Side-chain replacements in a minibinder against a STAS/SEC14 domain-containing protein

Target, a STAS/SEC14 domain-containing protein from Anaerolineae: MATIRIESQVTPDALLQAVGQLSAADLERVVAQVLRLQAQHKAASLSSRETELLLKINQGVPAAANARYQSLQSKRQAEQLTAEERRELSRLINQREKLQAQRLESLAELARLRNMTLRGVMKQLGIQSPGYA

Starting binder, 66 residues: MRERIERRASYAFRAYLKLYGIEEANEDSFDEAAELYQFFFGDDFSEEEYEEFRELFLELVEKAKR

Folding the sequences together gives this model.
């Protein structure tokens, strides 16, 4: 699938030429506004990163995979797993660990961005540690 | 198994680095990595697993430093 892009009539070179015609006072004003725009884009980018992290943190194990995991765990407790089912359960356990590790990394990065502890971010988001007994 | 402990050590090490950075990773920071692992994964280490995890964490630290 090809994407068509329509370019603006104003090029950066044309903009720089126009800016070069400004008085010193007007140039200082334009520079200040450019710096404000840059800061706004940077702040929006940080908010976007936090949004990406929150989406990753809230991703769950797919419902079907979770149901299969629970079923195989029940069969394991009853000592009824076949060899193939043992391998399948191993794969599901590894998948769950990988997803939890990705979740932990995202929580750690979010904690750093918000200048909070890991436990603090988890409390703010209502996330319980799996190890609470 | 050793493979499972290796995987878990790698996960904890990456999370530790995201929180604290490489400069603080050393033998003294191992307990913090173990706490992150136990906190999020819910497992207590046996004595054997604790030593294996410690060895693997320190290997990762060595590799991450120059």
């Amino acid at each position: 699938m090809a994407t068509i892009r329509i370019e603006s009539q104003v090029t950066p070179d044309a903009l720089l030429q126009a800016v070069g015609q400004l008085s010193a006072a007007d140039l200082e004003r334009v520079v200040a506004q450019v710096l404000r725009l840059q800061a706004q884009h940077k702040a929006a980018s940080l908010s976007s990163r936090e949004t990406e992290l929150l989406l990753k943190i809230n991703q769950g194990v797919p419902a079907a995979a979770n149901a299969r995991y629970q079923s195989l765990q029940s069969k394991r407790q009853a000592e009824q797993l076949t060899a193939e089912e043992r391998r399948e359960l191993s794969r599901l356990i590894n998948q769950r660990e990988k997803l939890q590790a990705q979740r932990l990394e995202s929580l750690a990065e979010l904690a750093r961005l918000r200048n909070m502890t890991l436990r603090g971010v988890m409390k703010q988001l209502g996330i319980q540690s799996p190890g609470y007994a | 198994m050793r493979e499972r402990i290796e995987r878990r050590a790698s996960y904890a090490f990456r999370a530790y680095l995201k929180l604290y950075g490489i400069e603080e990773a050393n033998e003294d920071s191992f307990d913090e990595a173990a706490e992150l692992y136990q906190f999020f994964f819910g497992d207590d280490f046996s004595e054997e697993e604790y030593e294996e995890f410690r060895e693997l964490f320190l290997e990762l630290v060595e590799k991450a430093k120059r």

The site ran along a helical stretch of the target from N94 to R112 and on into the region around L118, R119 and M122. In the starting binder, helix 1 placed R7 and R8 by target E97, Y11 on target K98 and A101, and A15 on target L104. Binder R14 and K18 formed salt bridges with target E105 and E109, and binder L19 lay on target A108 and L118. Helix 2 supplied F39, F40 and F41, which covered a largely nonpolar patch including target L104, L107 and M122.

Nothing was tested at the bench, so all structures and effects on binding here are a model's predictions. Each design was made from the running best and compared with it. Replacements are always in the binder, and residues numbered 94 or higher are always the target's.

Design 1 tried F40Y, and predicted binding rose sharply. In helix 2, F40 had rested on target Q100, R103, L104, L107 and M122. Y40 kept all of these except R103, hydrogen-bonded to Q100 and reached the target loop, touching P130 and making a backbone hydrogen bond with S129. Tyrosine probably suited this spot because its ring still covered the nonpolar residues while its hydroxyl could serve a polar edge. Binder L36 also came against target L118, while binder R8 lost its salt bridge. F40Y was carried forward.

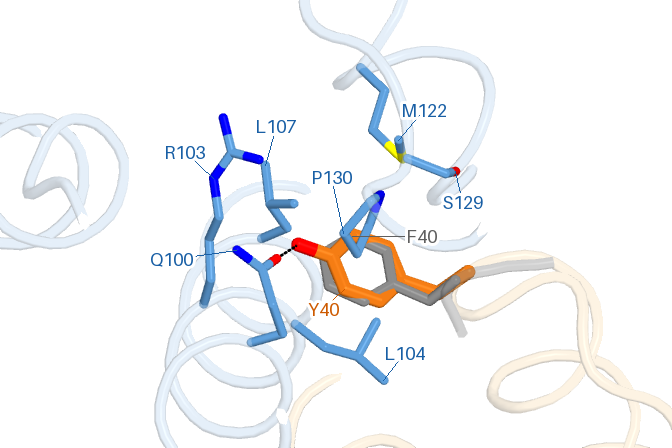
F40Y among target Q100, L104, L107, M122, S129 and P130, with the old side chain in gray, the new one in orange and target residues in blue. In every panel, a dashed line is a polar contact in that particular model; only those that persist from model to model count as bonds in the text.

What K18A and L19Y did in design 2 was strengthen predicted binding. Both sat late in helix 1. K18 had paired with target E109 but also lay near the like charge of target R49. A18 gave up both interactions, stayed against E109 and made a backbone hydrogen bond with R112. L19 had touched target A108 and A111, whereas Y19 also extended to T117 and L118 and hydrogen-bonded to the L118 backbone. The longer reach and the relief of repulsion could each have helped, and both replacements were kept.

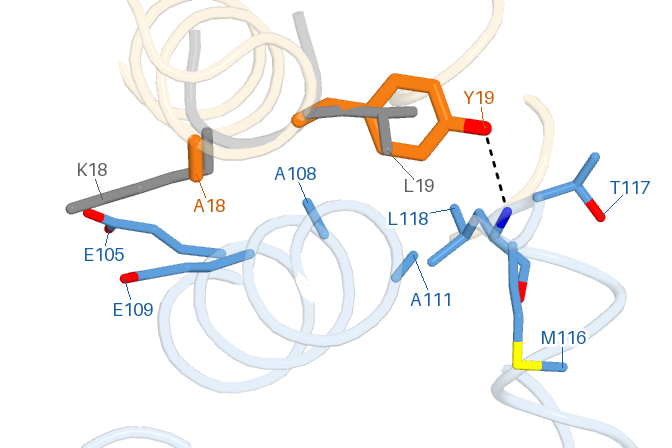
K18A and L19Y beside target E105, A108, E109, A111, T117 and L118.

With F41W in place, design 3 was predicted to fall far short of the running best. F41 had fitted against target Q100, A101, L104 and P130, but the tryptophan variant could not be placed reliably on the target. With no new contacts to inspect, a reasonable guess is that the larger ring system did not fit so close to the target helix. F41 stayed.

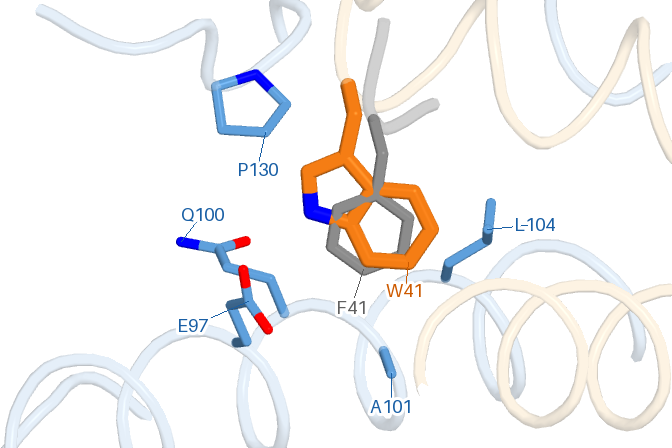
F41W near target E97, Q100, A101, L104 and P130.

Design 4, with R7K, Y19F and F39W, came out far behind the running best in the prediction. R7, early in helix 1, had a hydrogen bond to target N94 and a salt bridge to E97, while K7 only grazed N94. F19, lacking the hydroxyl, lost the bond to the target's L118 backbone and its contact with T117 and L118. W39 in helix 2 kept R119 and M122 but also left L118. Any of these losses could have contributed, and the set was discarded.

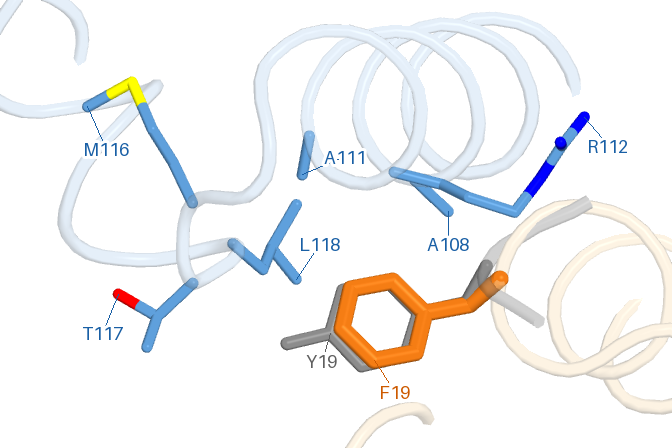
Y19F beside target A108, A111, T117 and L118.

Incorporating R7H and Y40F in design 5 greatly reduced predicted affinity. The model found no dependable arrangement for the complex. Histidine is shorter than arginine and mostly neutral, so it was unlikely to preserve the salt bridge with target E97. Y40F undid the replacement from design 1, removing the hydroxyl near target Q100. Neither was adopted.

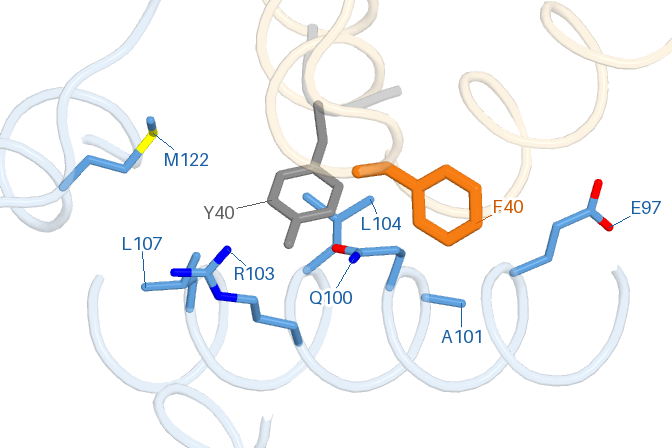
Y40F among target Q100, R103, L104, L107 and M122.

When E27P and F39E were applied in design 6, computed binding went down. Binder position 27 lay in a loop and had no lasting contact with the target as either residue. F39 had covered target L118, R119 and M122, while E39 formed a salt bridge with R119 and left the other two. The new charge pair may have been a poor trade for nonpolar burial, though the proline could also have disturbed the loop. Both were dropped.

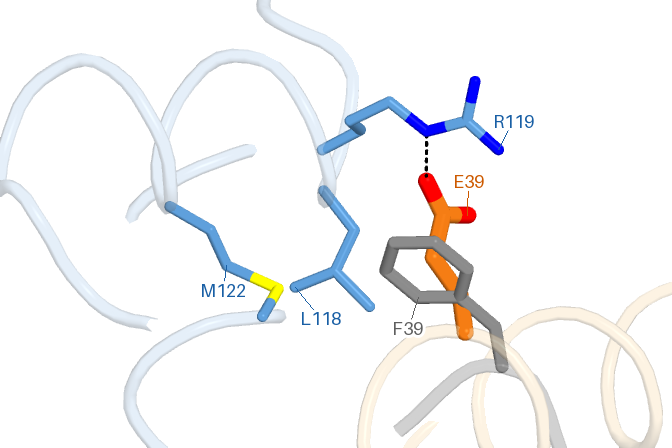
F39E facing target L118, R119 and M122.

Design 7 tried R14F and F39L, and modelled binding dropped steeply. R14F removed a helix 1 salt bridge to target E105 and put a nonpolar ring beside that acid. F39L offered a smaller side chain to target L118, R119 and M122. The binder's position was too uncertain to show what either new residue touched, and the pair was set aside.

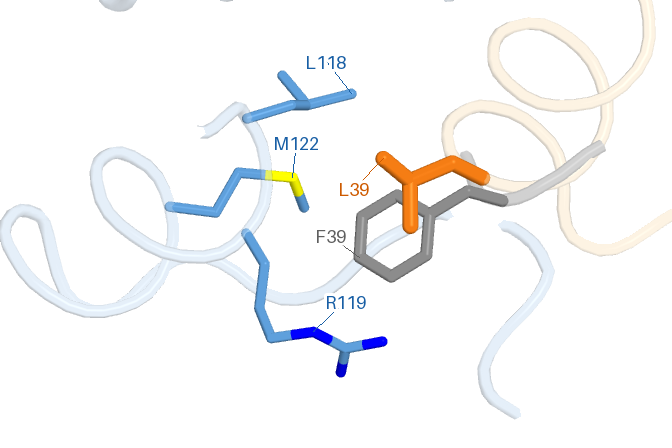
F39L, laid onto the earlier design's pose, beside target L118, R119 and M122.

What N26T did in design 8 was leave predicted binding about as it was. Neither side chain at this binder loop position engaged the target. Elsewhere, binder R7 lost its hydrogen bond to target N94 and binder F41 slipped off target P130, which suggested that these contacts were not decisive. N26 was retained.

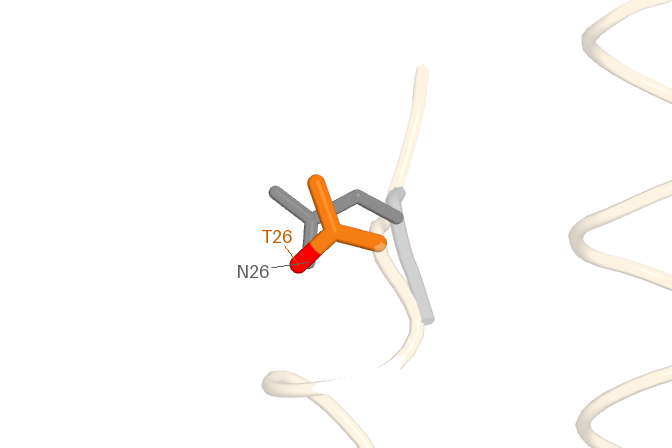
N26T, with no target residue close enough to be drawn.

With M1S, Y20K and D43I in place, design 9 was predicted to outbind the running best. Position 1, at the binder's tip, stayed clear of the target. K20 at the end of helix 1 only brushed target R112, as Y20 had, and I43 in the loop after helix 2 made a faint new contact with target Y132. These contacts did not explain the gain well. The effect may have been indirect, since binder Y11 gained target K98, binder A18 gained A108 and binder Y37 recovered a hydrogen bond to E97. All three replacements were carried forward.

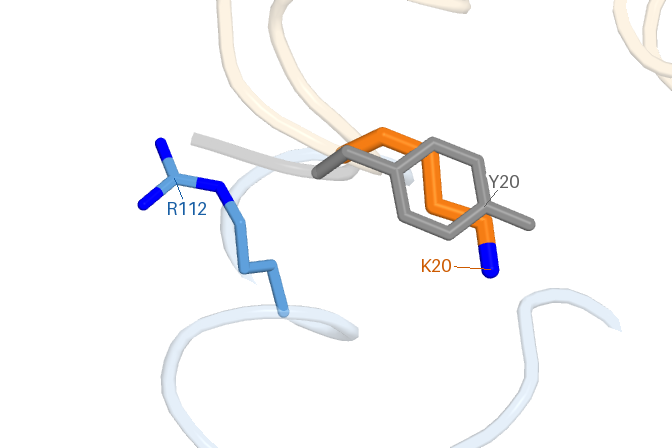
Y20K near target R112.

Design 10, with I22L and D31E, came out level with the running best in the model. Both were conservative replacements, one in a binder loop and one in helix 2, and neither position had a persistent target contact before or after. They were not kept.

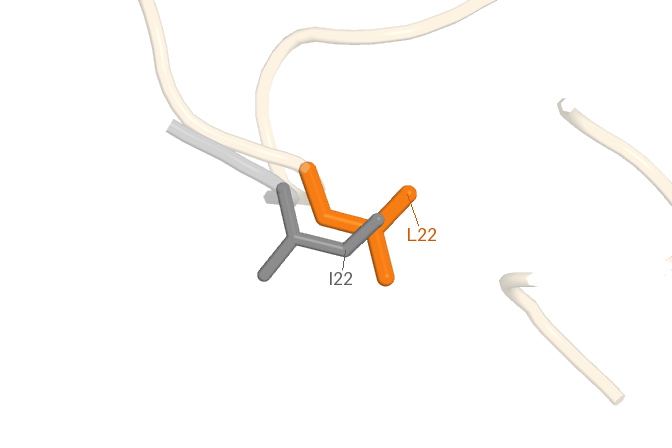
I22L, with no target residue within drawing range.

Incorporating A15V and A18G in design 11 reduced predicted affinity. In helix 1, A15 had touched target L104, and V15 added E105. G18 kept the backbone hydrogen bond with target R112 but lost the contacts that alanine had made with E105, A108 and E109. Glycine and valine both favor a helix less than alanine does, so a less stable helix may have added to the loss of packing. Both alanines stayed.

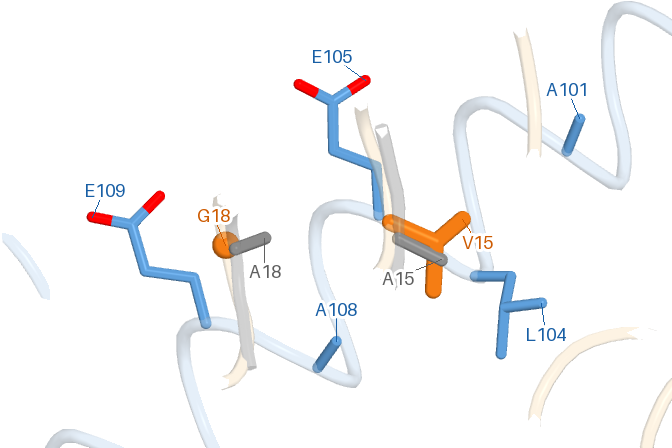
A15V and A18G opposite target L104, E105, A108 and E109.

When Y11E, Y19S and G42V were applied in design 12, predicted binding went down a long way. No trustworthy binding geometry emerged. Y11 had lain across target E97, K98 and A101, so a glutamate there removed a ring and may have been repelled by E97. Serine was presumably too short to span from target A108 to L118 as Y19 did. G42 had no regular target contact, though valine could have strained that binder loop. None was kept.

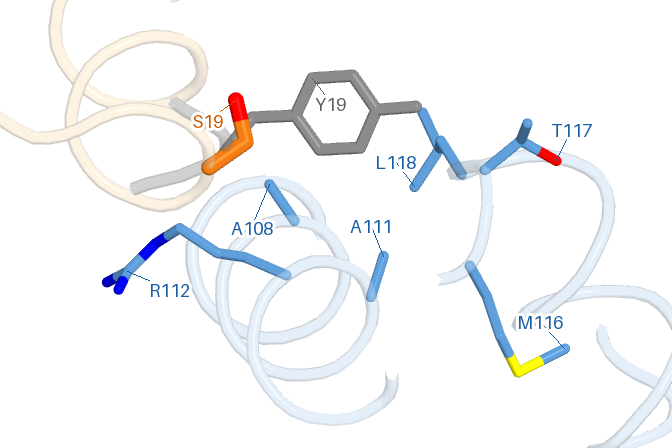
Y19S, laid onto the earlier design's pose, near target A108, A111, T117 and L118.

Design 13 tried Y11N, F39M and Y40F, and binding dropped, according to the model. N11 held only target A101, losing E97 and K98. M39 kept target L118 and R119 but not M122. F40 preserved the tyrosine's packing and the backbone hydrogen bond with target S129, yet lost the hydrogen bond to Q100. That agreed with a useful role for the hydroxyl, although the effects could not be separated here. The running best stood.

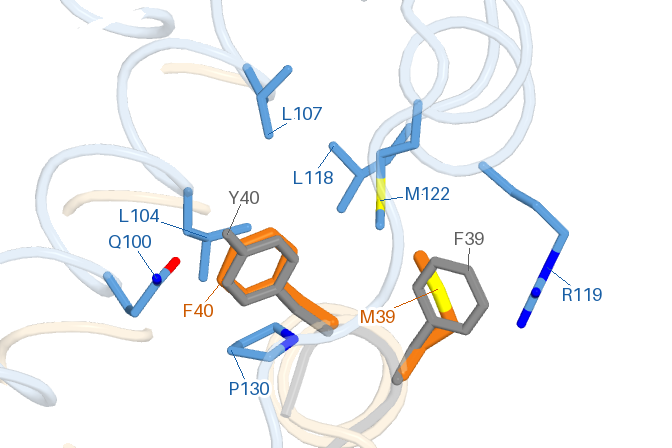
F39M and Y40F among target Q100, L104, L107, L118, M122 and P130.

What A15R and L36I did in design 14 was weaken predicted binding severely. The model could not settle on a placement for this binder. A15 had sat directly against target L104, where a long, charged arginine probably had little room. L36 in helix 2 had touched target L118, and the differently branched isoleucine may have altered that fit. Neither replacement was taken up.

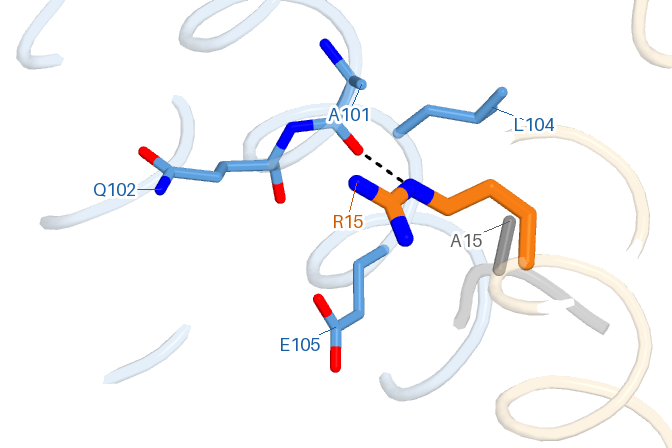
A15R facing target A101, L104 and E105.

With R7Y, A18Q and Y19K in place, design 15 was predicted to underperform the running best by a wide margin. Y7 lay on target E97 and K98 and hydrogen-bonded to the K98 backbone, but lacked arginine's salt bridge and its bond to N94. Q18 kept alanine's contacts except for target A108. K19 touched only A108, giving up A111, T117 and L118. A new salt bridge from binder R4 to target E97 evidently did not compensate, and the set was discarded.

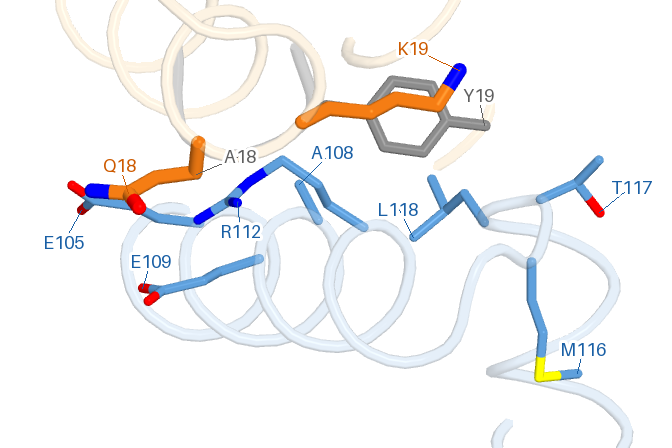
A18Q and Y19K beside target E105, A108, E109, R112 and L118.

Design 16, with A18K, F39L and F41M, was computed to be about level with the running best. K18 regained the salt bridge to target E109 along with the unfavorable closeness to target R49. L39 kept L118 and R119 but lost M122, and M41 kept Q100 and A101 but lost E97 and P130. Binder Y40 gained packing and a hydrogen bond with target R103, which may have offset the losses. Since leucine was tolerated here, R14F became the likelier cause of the drop in design 7. Nothing was carried forward.

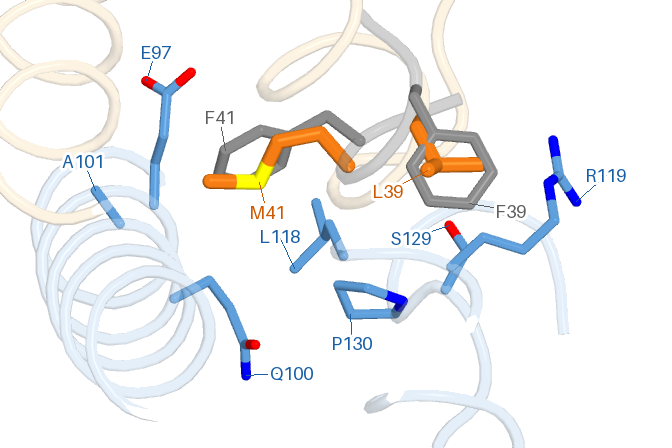
F39L and F41M near target Q100, A101, L118, R119 and P130.

Incorporating F13Y and K20E in design 17 did not appreciably alter predicted affinity. Position 13 in helix 1 stayed out of the interface, and E20 skimmed target R112 just as K20 had. Reversing the charge created no salt bridge, so position 20 was probably too peripheral for its charge to matter much. F13 and K20 remained.

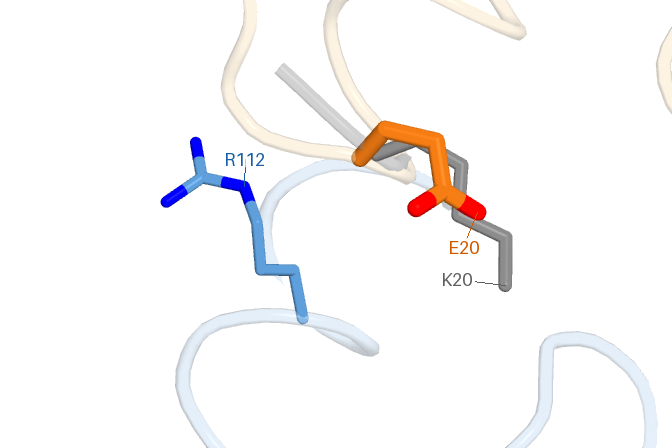
K20E near target R112.

When F39D was applied in design 18, modelled binding went down. D39 made a salt bridge with target R119 and a backbone hydrogen bond with S129, but abandoned L118 and M122. Binder Y11 and A18 also lost some packing. This single replacement echoed F39E in design 6, supporting the inference that covering the target's nonpolar side chains was worth more than pairing with R119. F39 stayed.

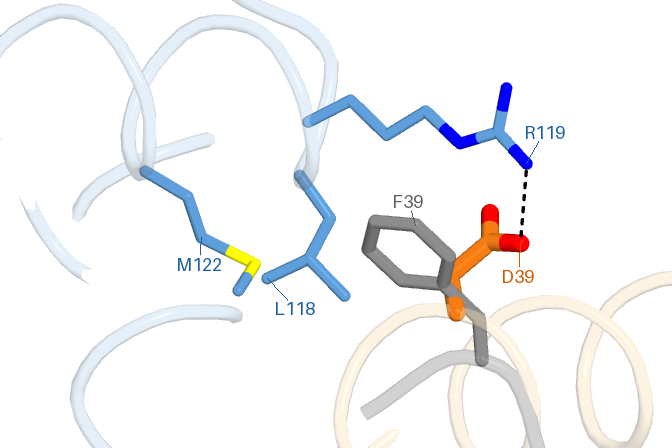
F39D facing target L118, R119 and M122.

Design 19 tried R14K and Y37H, and predicted binding held roughly steady. R14 had by then only been resting against target E105, and K14 kept the positive charge with a fainter contact. In helix 2, H37 lost the hydrogen bond from Y37 to target E97 and just reached L104. Neither original contact seemed essential, but the replacements offered no gain and were not kept.

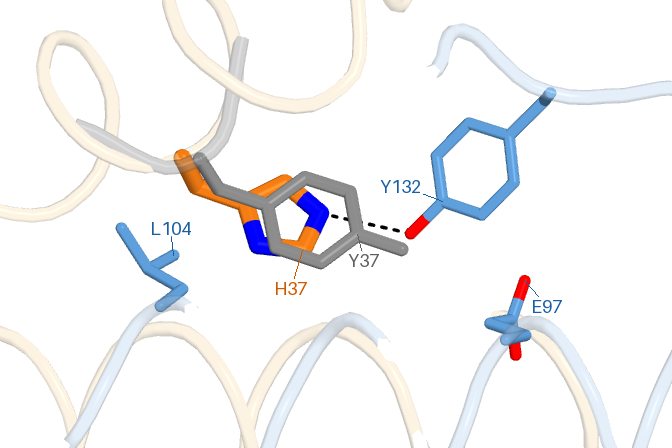
Y37H near target E97, L104 and Y132.

The best overall was design 9, which carried M1S, K18A, L19Y, Y20K, F40Y and D43I. It was predicted to bind far better than the starting binder, and its interface was modelled with confidence.

Final binder: SRERIERRASYAFRAYLAYKGIEEANEDSFDEAAELYQFYFGIDFSEEEYEEFRELFLELVEKAKR

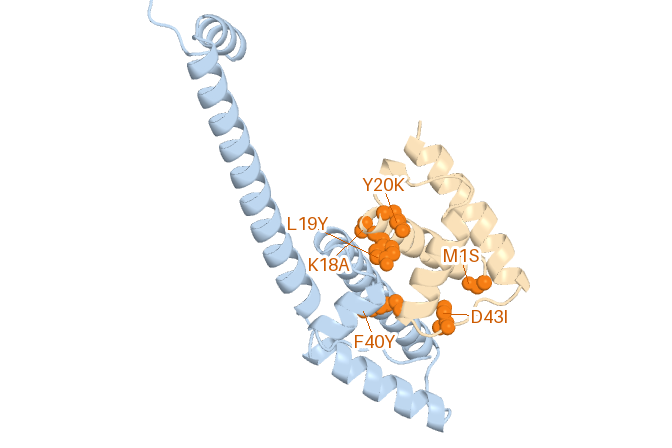
The whole final complex, with the target in pale blue, the binder in pale orange and side chains that differ from the start as orange spheres.

Overall, the predictions favored nonpolar coverage of target L104, L107, L118 and M122, with hydrogen bonds at the edges. The clearest preference was for tyrosine at binder position 40, packing into that patch and bonding to target Q100. Tyrosine at binder position 19, spanning target A108 to L118, was also favored, though it was never tested alone. Binder positions 39 and 41 suited phenylalanine, with leucine at 39 and methionine at 41 tolerated in one combination. Along helix 1, the better designs kept R7 by target E97, Y11 over A101, a positive side chain at 14 by E105, and alanines at 15 and 18, although lysine at 18 was workable.

The predictions argued most directly against tryptophan at binder position 41 and an acid at 39. On evidence from combined replacements only, they also disfavored replacing R7, Y11 or Y19, enlarging A15, and putting phenylalanine at 14 or glycine at 18. The replacements tried at binder positions 13, 22, 26 and 31, away from the target, made little predicted difference.